# Fitting a nanobody to ribosomal protein bS6

How can a few loops satisfy a surface that mixes greasy side chains, charges and exposed backbone? Covering hydrophobic groups sheds water favorably, but covered polar groups need new partners. Small ribosomal subunit protein bS6, from a Zixibacteria bacterium, poses this problem across its strands and neighboring loops.

Target sequence: MEQKEVIGGEKLRIYETIFVLDPSLDEHAIQKEIEKVEQLIINHQGRIIKNEKWGMKKFAYPIKKKLQGYYTLVYFEGAGNIPTELERSYELNESCLRYLTVVSEEKGKQPEGEENKEVVKTNASPSE

Starting nanobody: EVQLVESGGGLVQAGGSLRLSCVASGITDGLLAMAWYRQPPGNERDWVATIANIAISYADSVKGRFTVSRDNAKNTLYLQMNSLEPEDTATYYCWDFVNNIWGQGTLVTVSS

In silico complex, binder last:
């Protein structure tokens, strides 16, 4: 029975990663940030599906003293360790104000529970 | 003034259904990614479901029973909850990813 594609012993899934960049970055710098995210994914044997530049959007409240940020979305296929690697990279990136990585459920099926807890990575969760 | 307001909670018997709504106001550029969390009495908030631009993901405990959806024209996030169990009893909160804003919550009580 084949319900999913397996490469290297791990199930491949489709992810959407959203990252919001410092509004002071120019077009060249924004493109370099996108390439950095895509290269990280490729280095971990992921496959880029596409990216989308949604542009500058205002925040409801300041985030890291910024009133707006540049939204970028990258869609990729890969193993479940990639969201964790992206999280590490985003957390170290001073130009990244917010990020969110979400798994896209494959045709309404969920293979196992433990990997679900790794598929939503964000720095926007409430803290004390 | 930006606000998220949940509604639709209430008392329901096990096996029943409820539909929660979360209306966002004061946001001019629309909503990109939203989530539902719940806080059972005396416990911490637990993740329930997330809807991003395309991706939708659910916690294992609610998969197959809950469906998240969004109407961007109304700036409204929905949670359809079917086959409710007493363990689903909680205050349900919606959350906006970018602004890290929570609603006030809506209480769902599932009686056995």
């Amino acid at each position: 029975m084949e319900q999913k594609e397996v490469i290297g012993g791990e199930k491949l899934r489709i992810y959407e990663t959203i990252f919001v960049l410092d509004p002071s970055l120019d077009e060249h710098a924004i493109q370099k940030e996108i390439e950095k995210v895509e290269q990280l994914i490729i280095n971990h044997q992921g496959r880029i599906i596409k990216n989308e530049k949604w542009g500058m959007k205002k925040f409801a409240y300041p985030i890291k003293k910024k009133l707006q940020g540049y939204y970028t979305l990258v869609y990729f296929e890969g193993a479940g360790n990639i969201p964790t690697e992206l999280e590490r990279s985003y957390e170290l990136n001073e130009s990244c104000l917010r990020y969110l990585t979400v798994v896209s459920e494959e045709k309404g099926k969920q293979p196992e529970g433990e990997e679900n807890k790794e598929v939503v990575k964000t720095n926007a969760s409430p803290s004390e | 003034e930006v606000q998220l307001v949940e509604s639709g909670g209430g008392l329901v018997q096990a096996g029943g259904s409820l539909r929660l709504s979360c209306v966002a106001s004061g946001i001019t550029d629309g909503l990109l990614a939203m989530a539902w969390y719940r806080q059972p009495p005396g416990n911490e908030r637990d993740w329930v479901a997330t809807i991003a631009n395309i991706a939708i993901s659910y916690a294992d405990s609610v998969k197959g029973r809950f469906t998240v959806s969004r109407d961007n024209a109304k700036n409204t996030l929905y949670l359809q909850m079917n086959s409710l169990e007493p363990e689903d009893t909680a205050t349900y909160y919606c959350w906006d990813f970018v602004n890290n804003i929570w609603g006030q919550g809506t209480l769902v009580t599932v009686s056995s």

All structures and outcomes here are computed, not measured. Each chain is numbered sequentially, without an antibody numbering scheme. Every trial makes substitutions in the binder's working design, the best so far, and is compared with it.

## A55→K + F97→A + N100→L

How does binding respond to A55→K + F97→A + N100→L? The prediction is far worse, with no reliable pose. In CDR2, A55 sits against target E16, V102 and S104, where lysine may not fit. In CDR3, F97 covers target I18, R98, Y99 and L100, beyond alanine's likely reach, while N100 touches target A124 and S125. No single substitution can be blamed.

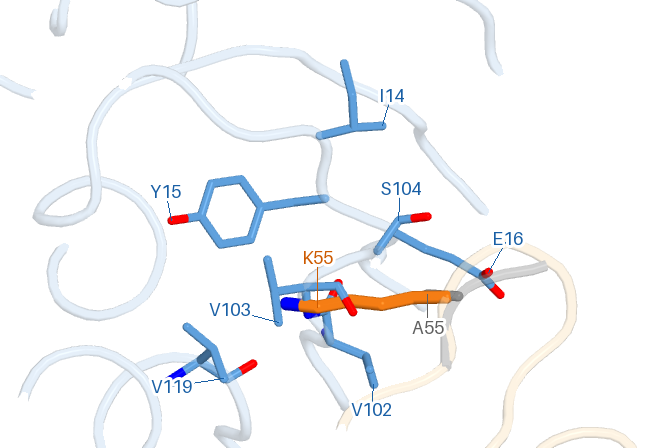
A55→K on the earlier pose near target E16, V102 and S104, with the old side chain gray, the new orange and target residues blue. Dashes in these pictures mark polar contacts in a single prediction; only those that persist from model to model count as bonds in the text.

## N53→G + S57→Y + N99→F

Is N53→G + S57→Y + N99→F cause for worry? Yes, predicted binding falls sharply, and no dependable pose emerges. Glycine removes a CDR2 side chain that rests on target W54 and L73. Bulky rings replace S57, which grazes target V102, V103 and E105, and CDR3's N99, which hydrogen-bonds to target A60. Lost packing or crowding could be responsible.

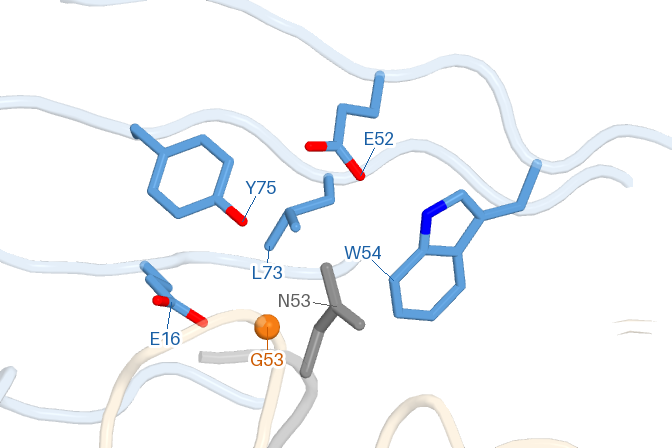
N53→G near target W54, L73 and Y75.

## A55→S

Before A55→S goes on an order sheet, does it hurt binding? Yes, binding is expected to suffer. Serine keeps alanine's contacts and adds a hydrogen bond to target E16, but binder V98 loses its packing on target F59 and its backbone bond to target R98. The new bond may not repay the cost of stripping water from a hydroxyl.

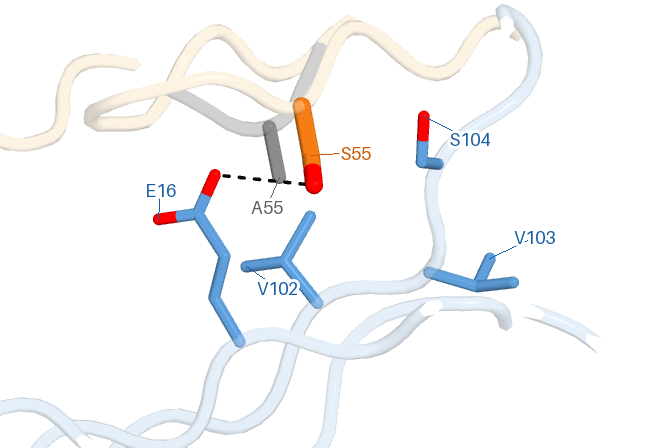
A55→S beside target E16, V102 and S104.

## I54→A

What does I54→A do to binding? It weakens it, by prediction. This CDR2 position keeps its backbone hydrogen bond to target E16 but no longer reaches target Y75, and CDR1 loses some packing too. A methyl group seems too small to cover the tyrosine ring.

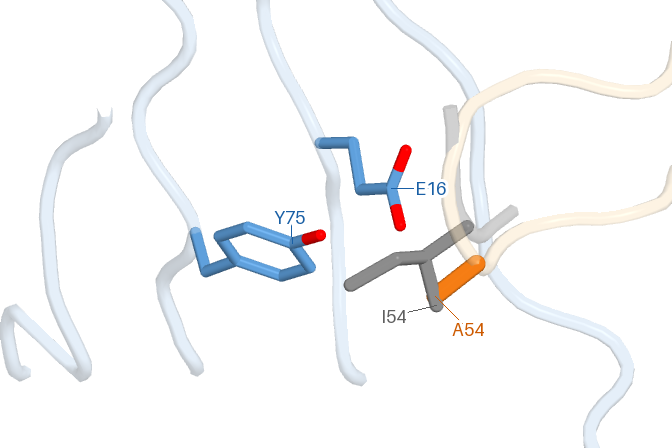
I54→A beside target E16 and Y75.

## N100→P

Should N100→P raise concern? No, it should enhance binding. The pose shifts, and position 100 leaves target A124 and S125 to nestle against target Y61, I63 and R98. Binder F97, V98 and N99 gain backbone hydrogen bonds to target R98, Y71 and A60, respectively. Proline's rigid ring plausibly shapes CDR3 while supplying nonpolar surface. It joins the working design.

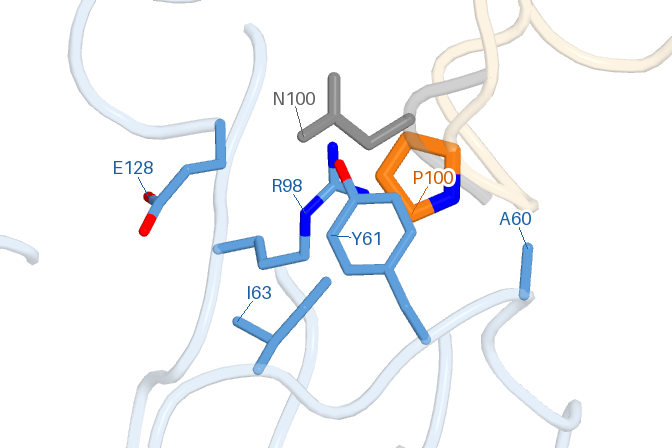
N100→P on the new pose, near target Y61, I63 and R98.

## P100→V

Would ordering P100→V cost any binding? Yes, the modelled binding declines. Valine still touches target I63 and R98 but trades target Y61 for F59 as the pose moves. Both side chains are nonpolar, so proline's shape or backbone restraint probably matters.

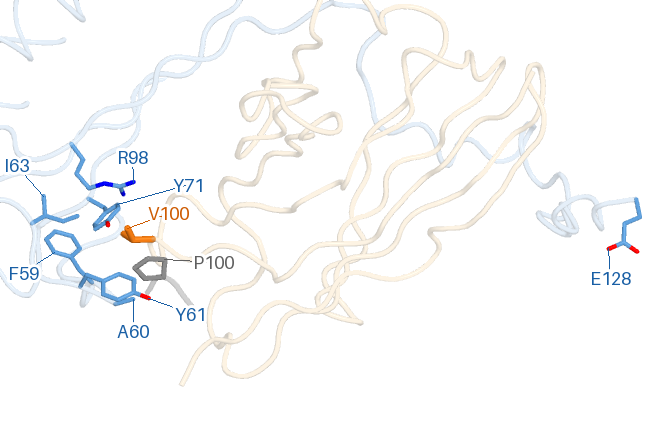
P100→V among target F59, Y61, I63 and R98.

## I54→F

How is binding affected by I54→F? Positively, in the model. Like isoleucine, phenylalanine packs on target Y75 and bonds to target E16 through its backbone. A broader ring might suit the tyrosine, but the pose shifts and the contacts alone do not explain the gain. F54 is carried forward.

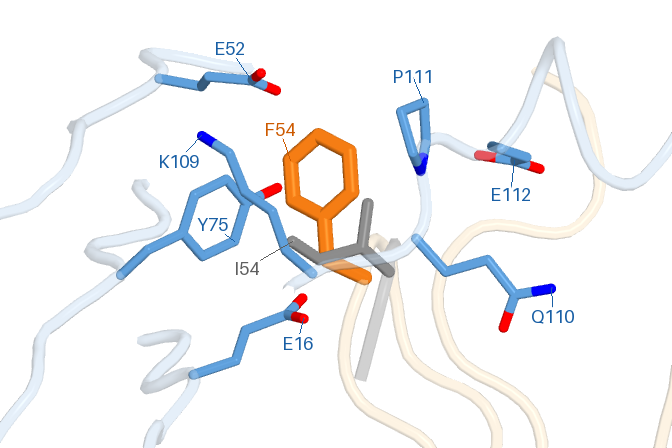
I54→F on the new pose, beside target E16 and Y75.

## D29→T + S57→N + P100→Y

Is there reason to fear D29→T + S57→N + P100→Y? Yes, predicted binding is much poorer, with no trustworthy pose. Threonine cannot replace the salt bridge from CDR1's D29 to target K57. Asparagine may disturb the hydrogen bonds from S57 to target V103 and E105, and tyrosine gives up proline's restraint. Their separate costs are unknown.

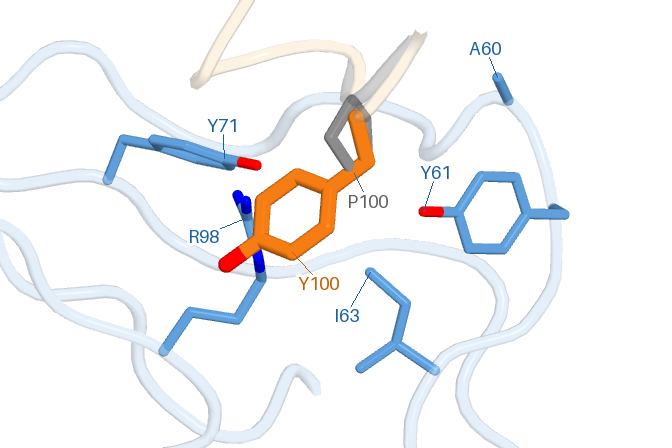
P100→Y on the earlier pose, near target Y61, I63 and R98.

## N99→Q

Before ordering N99→Q, should one expect harm? No, it is predicted to be essentially neutral. Despite a shifted pose, either residue bonds to target A60 backbone to backbone, which plausibly makes the extra methylene unimportant. The working design keeps N99.

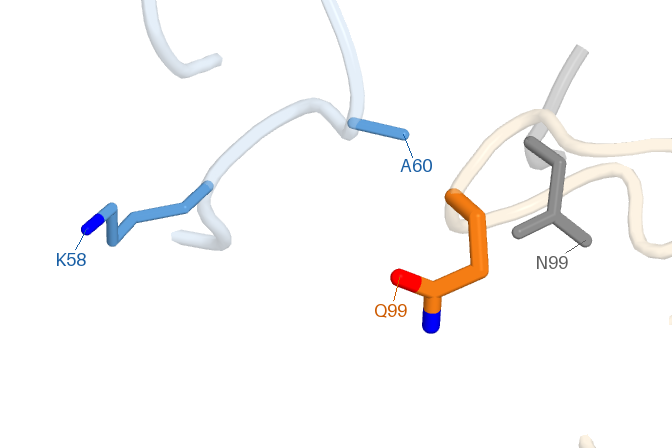
N99→Q near target K58 and A60.

## F54→E

What effect does F54→E have? A strongly negative one on computed binding. Packing on target Y75 disappears, and the new carboxylate lies close to target E16. The pose shifts, and binder N53 loses its backbone bond to that glutamate. Charge repulsion probably compounds the loss of hydrophobic cover.

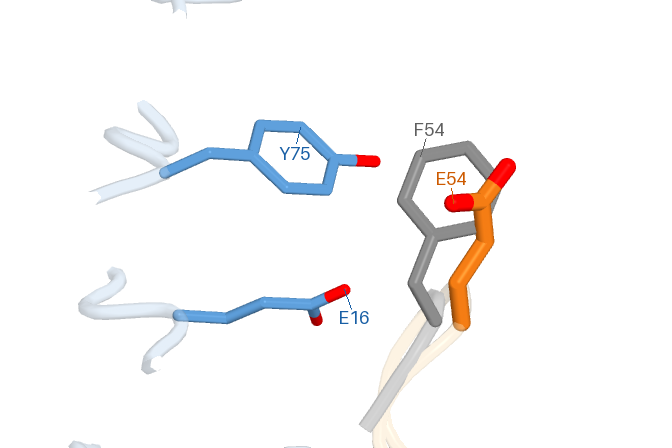
F54→E on the new pose, beside target E16 and Y75.

## N53→V + F54→I + N99→Q

Should one worry about N53→V + F54→I + N99→Q? No, binding is predicted to improve, and all three enter the working design. V53 gives up asparagine's hydrogen bond to target E52 but keeps packing on target W54 and L73, which suit a nonpolar neighbor. In the shifted pose, I54 touches target E16 as well as Y75, and Q99 retains the backbone bond to target A60.

Glutamine alone was neutral and isoleucine previously trailed phenylalanine, so valine is a plausible contributor, though no trial isolates it.

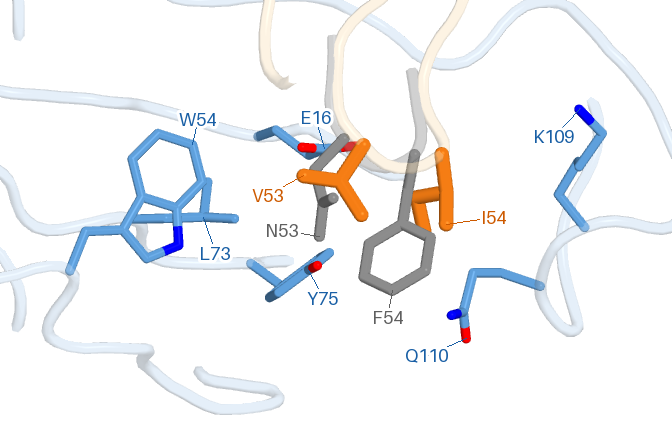
N53→V + F54→I on the new pose, near target E16, W54, L73 and Y75.

## I56→L + F97→D + P100→E

Would an order for I56→L + F97→D + P100→E sacrifice binding? Yes, heavily, by prediction. The pose moves, and CDR2's position 56 loses its backbone pairing with target E105. Of phenylalanine's broad patch, D97 touches only target L100. E100 forms a salt bridge with target R98 but leaves target Y61 and I63. One ion pair apparently cannot offset these combined losses.

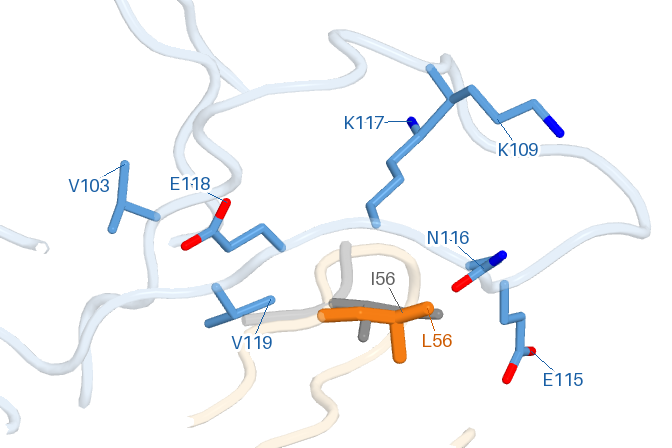
I56→L near target V103 and N116.

## Q99→G

How does binding fare with Q99→G? Worse, according to the model. The backbone bond to target A60 survives, so the contacts offer no clear explanation. Glycine may loosen a loop that asparagine and glutamine hold about equally well.

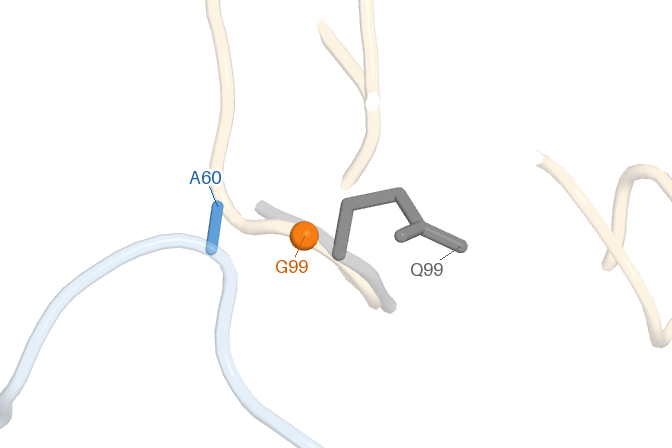
Q99→G beside target A60.

## L32→I

Is L32→I anything to worry about? Yes, binding is predicted to worsen. Both isomers pack on target W54 from CDR1, but the pose shifts and binder V98 loses contact with target K57. Branching nearer the backbone may alter how the loops sit.

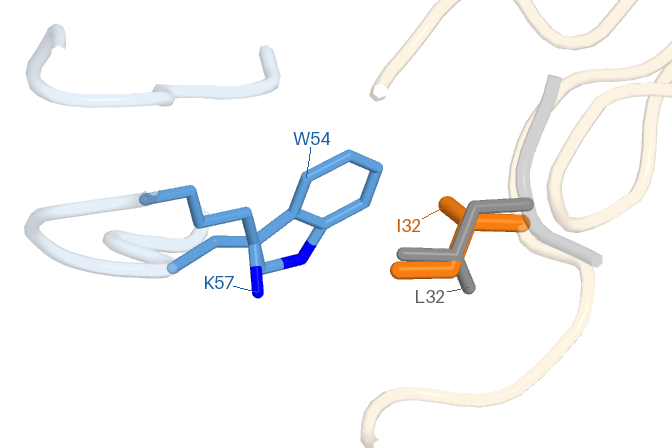
L32→I near target W54 and K57.

## I54→R + Q99→F + P100→Y

Before I54→R + Q99→F + P100→Y is ordered, does it harm binding? Yes, the expected loss is large. R54 keeps isoleucine's packing and forms salt bridges with target E16 and E52, but approaches the positive target K50. In the altered pose, F99 loses the backbone bond to target A60, and Y100 holds target R98 without Y61 or I63. The CDR3 losses may dominate, so arginine's own effect is unresolved.

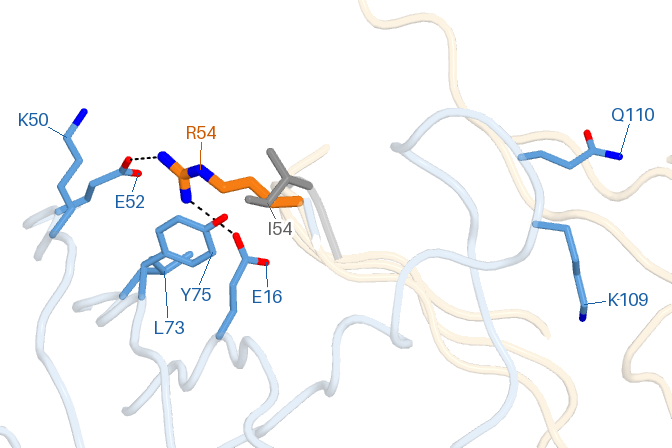
I54→R among target E16, K50, E52 and Y75.

## V53→H + Q99→A + P100→N

What happens to binding with V53→H + Q99→A + P100→N? Its predicted strength drops steeply. H53 retains valine's contacts, but the pose changes and A99 barely reaches target A60. N100 gains a backbone bond to target Y61 while losing target I63. Removing proline is a reasonable suspect, although the three effects cannot be separated.

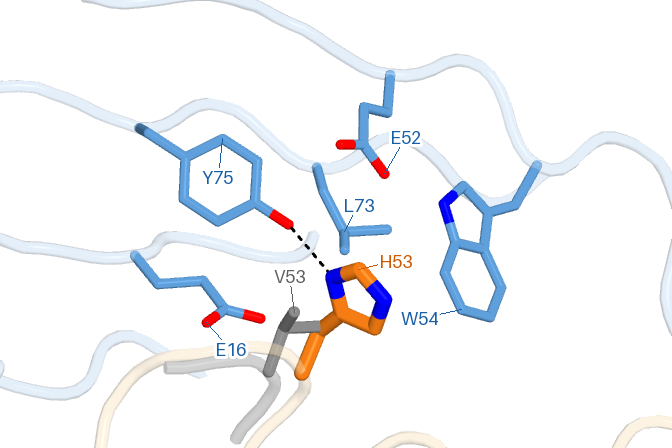
V53→H near target E16, W54 and L73.

## What the target asks of a binder

The best design carries N53→V + N99→Q + N100→P, with position 54 back at isoleucine. It is predicted to bind far better than the starting nanobody, through a confidently modelled interface.

Final nanobody: EVQLVESGGGLVQAGGSLRLSCVASGITDGLLAMAWYRQPPGNERDWVATIAVIAISYADSVKGRFTVSRDNAKNTLYLQMNSLEPEDTATYYCWDFVQPIWGQGTLVTVSS

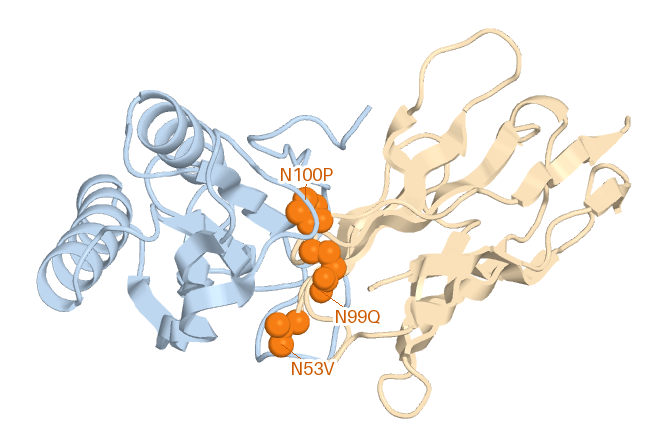
The final complex, with the target pale blue, the binder pale orange and side chains that differ from the start as orange spheres.

In CDR2, the predictions favor backbone hydrogen bonds from positions 53–55 to target E16, flanked by nonpolar side chains. Valine at 53 meets target W54 and L73, isoleucine or phenylalanine at 54 covers target Y75, and alanine at 55 fits against target V102. The backbone of binder I56 pairs with target E105.

In CDR3, they favor proline at 100 against target Y61, I63 and R98, with asparagine or glutamine at 99 pairing with the backbone of target A60. Binder F97 spans the hydrophobic patch around target I18, V20 and L100, though it is never tested alone. In CDR1, leucine at 32 is preferred beside target W54, and D29 keeps its salt bridge to target K57.

The predictions argue against alanine or glutamate at 54, serine at 55, glycine at 99, valine at 100 and isoleucine at 32. They also discourage trading nonpolar packing and backbone pairing for new salt bridges.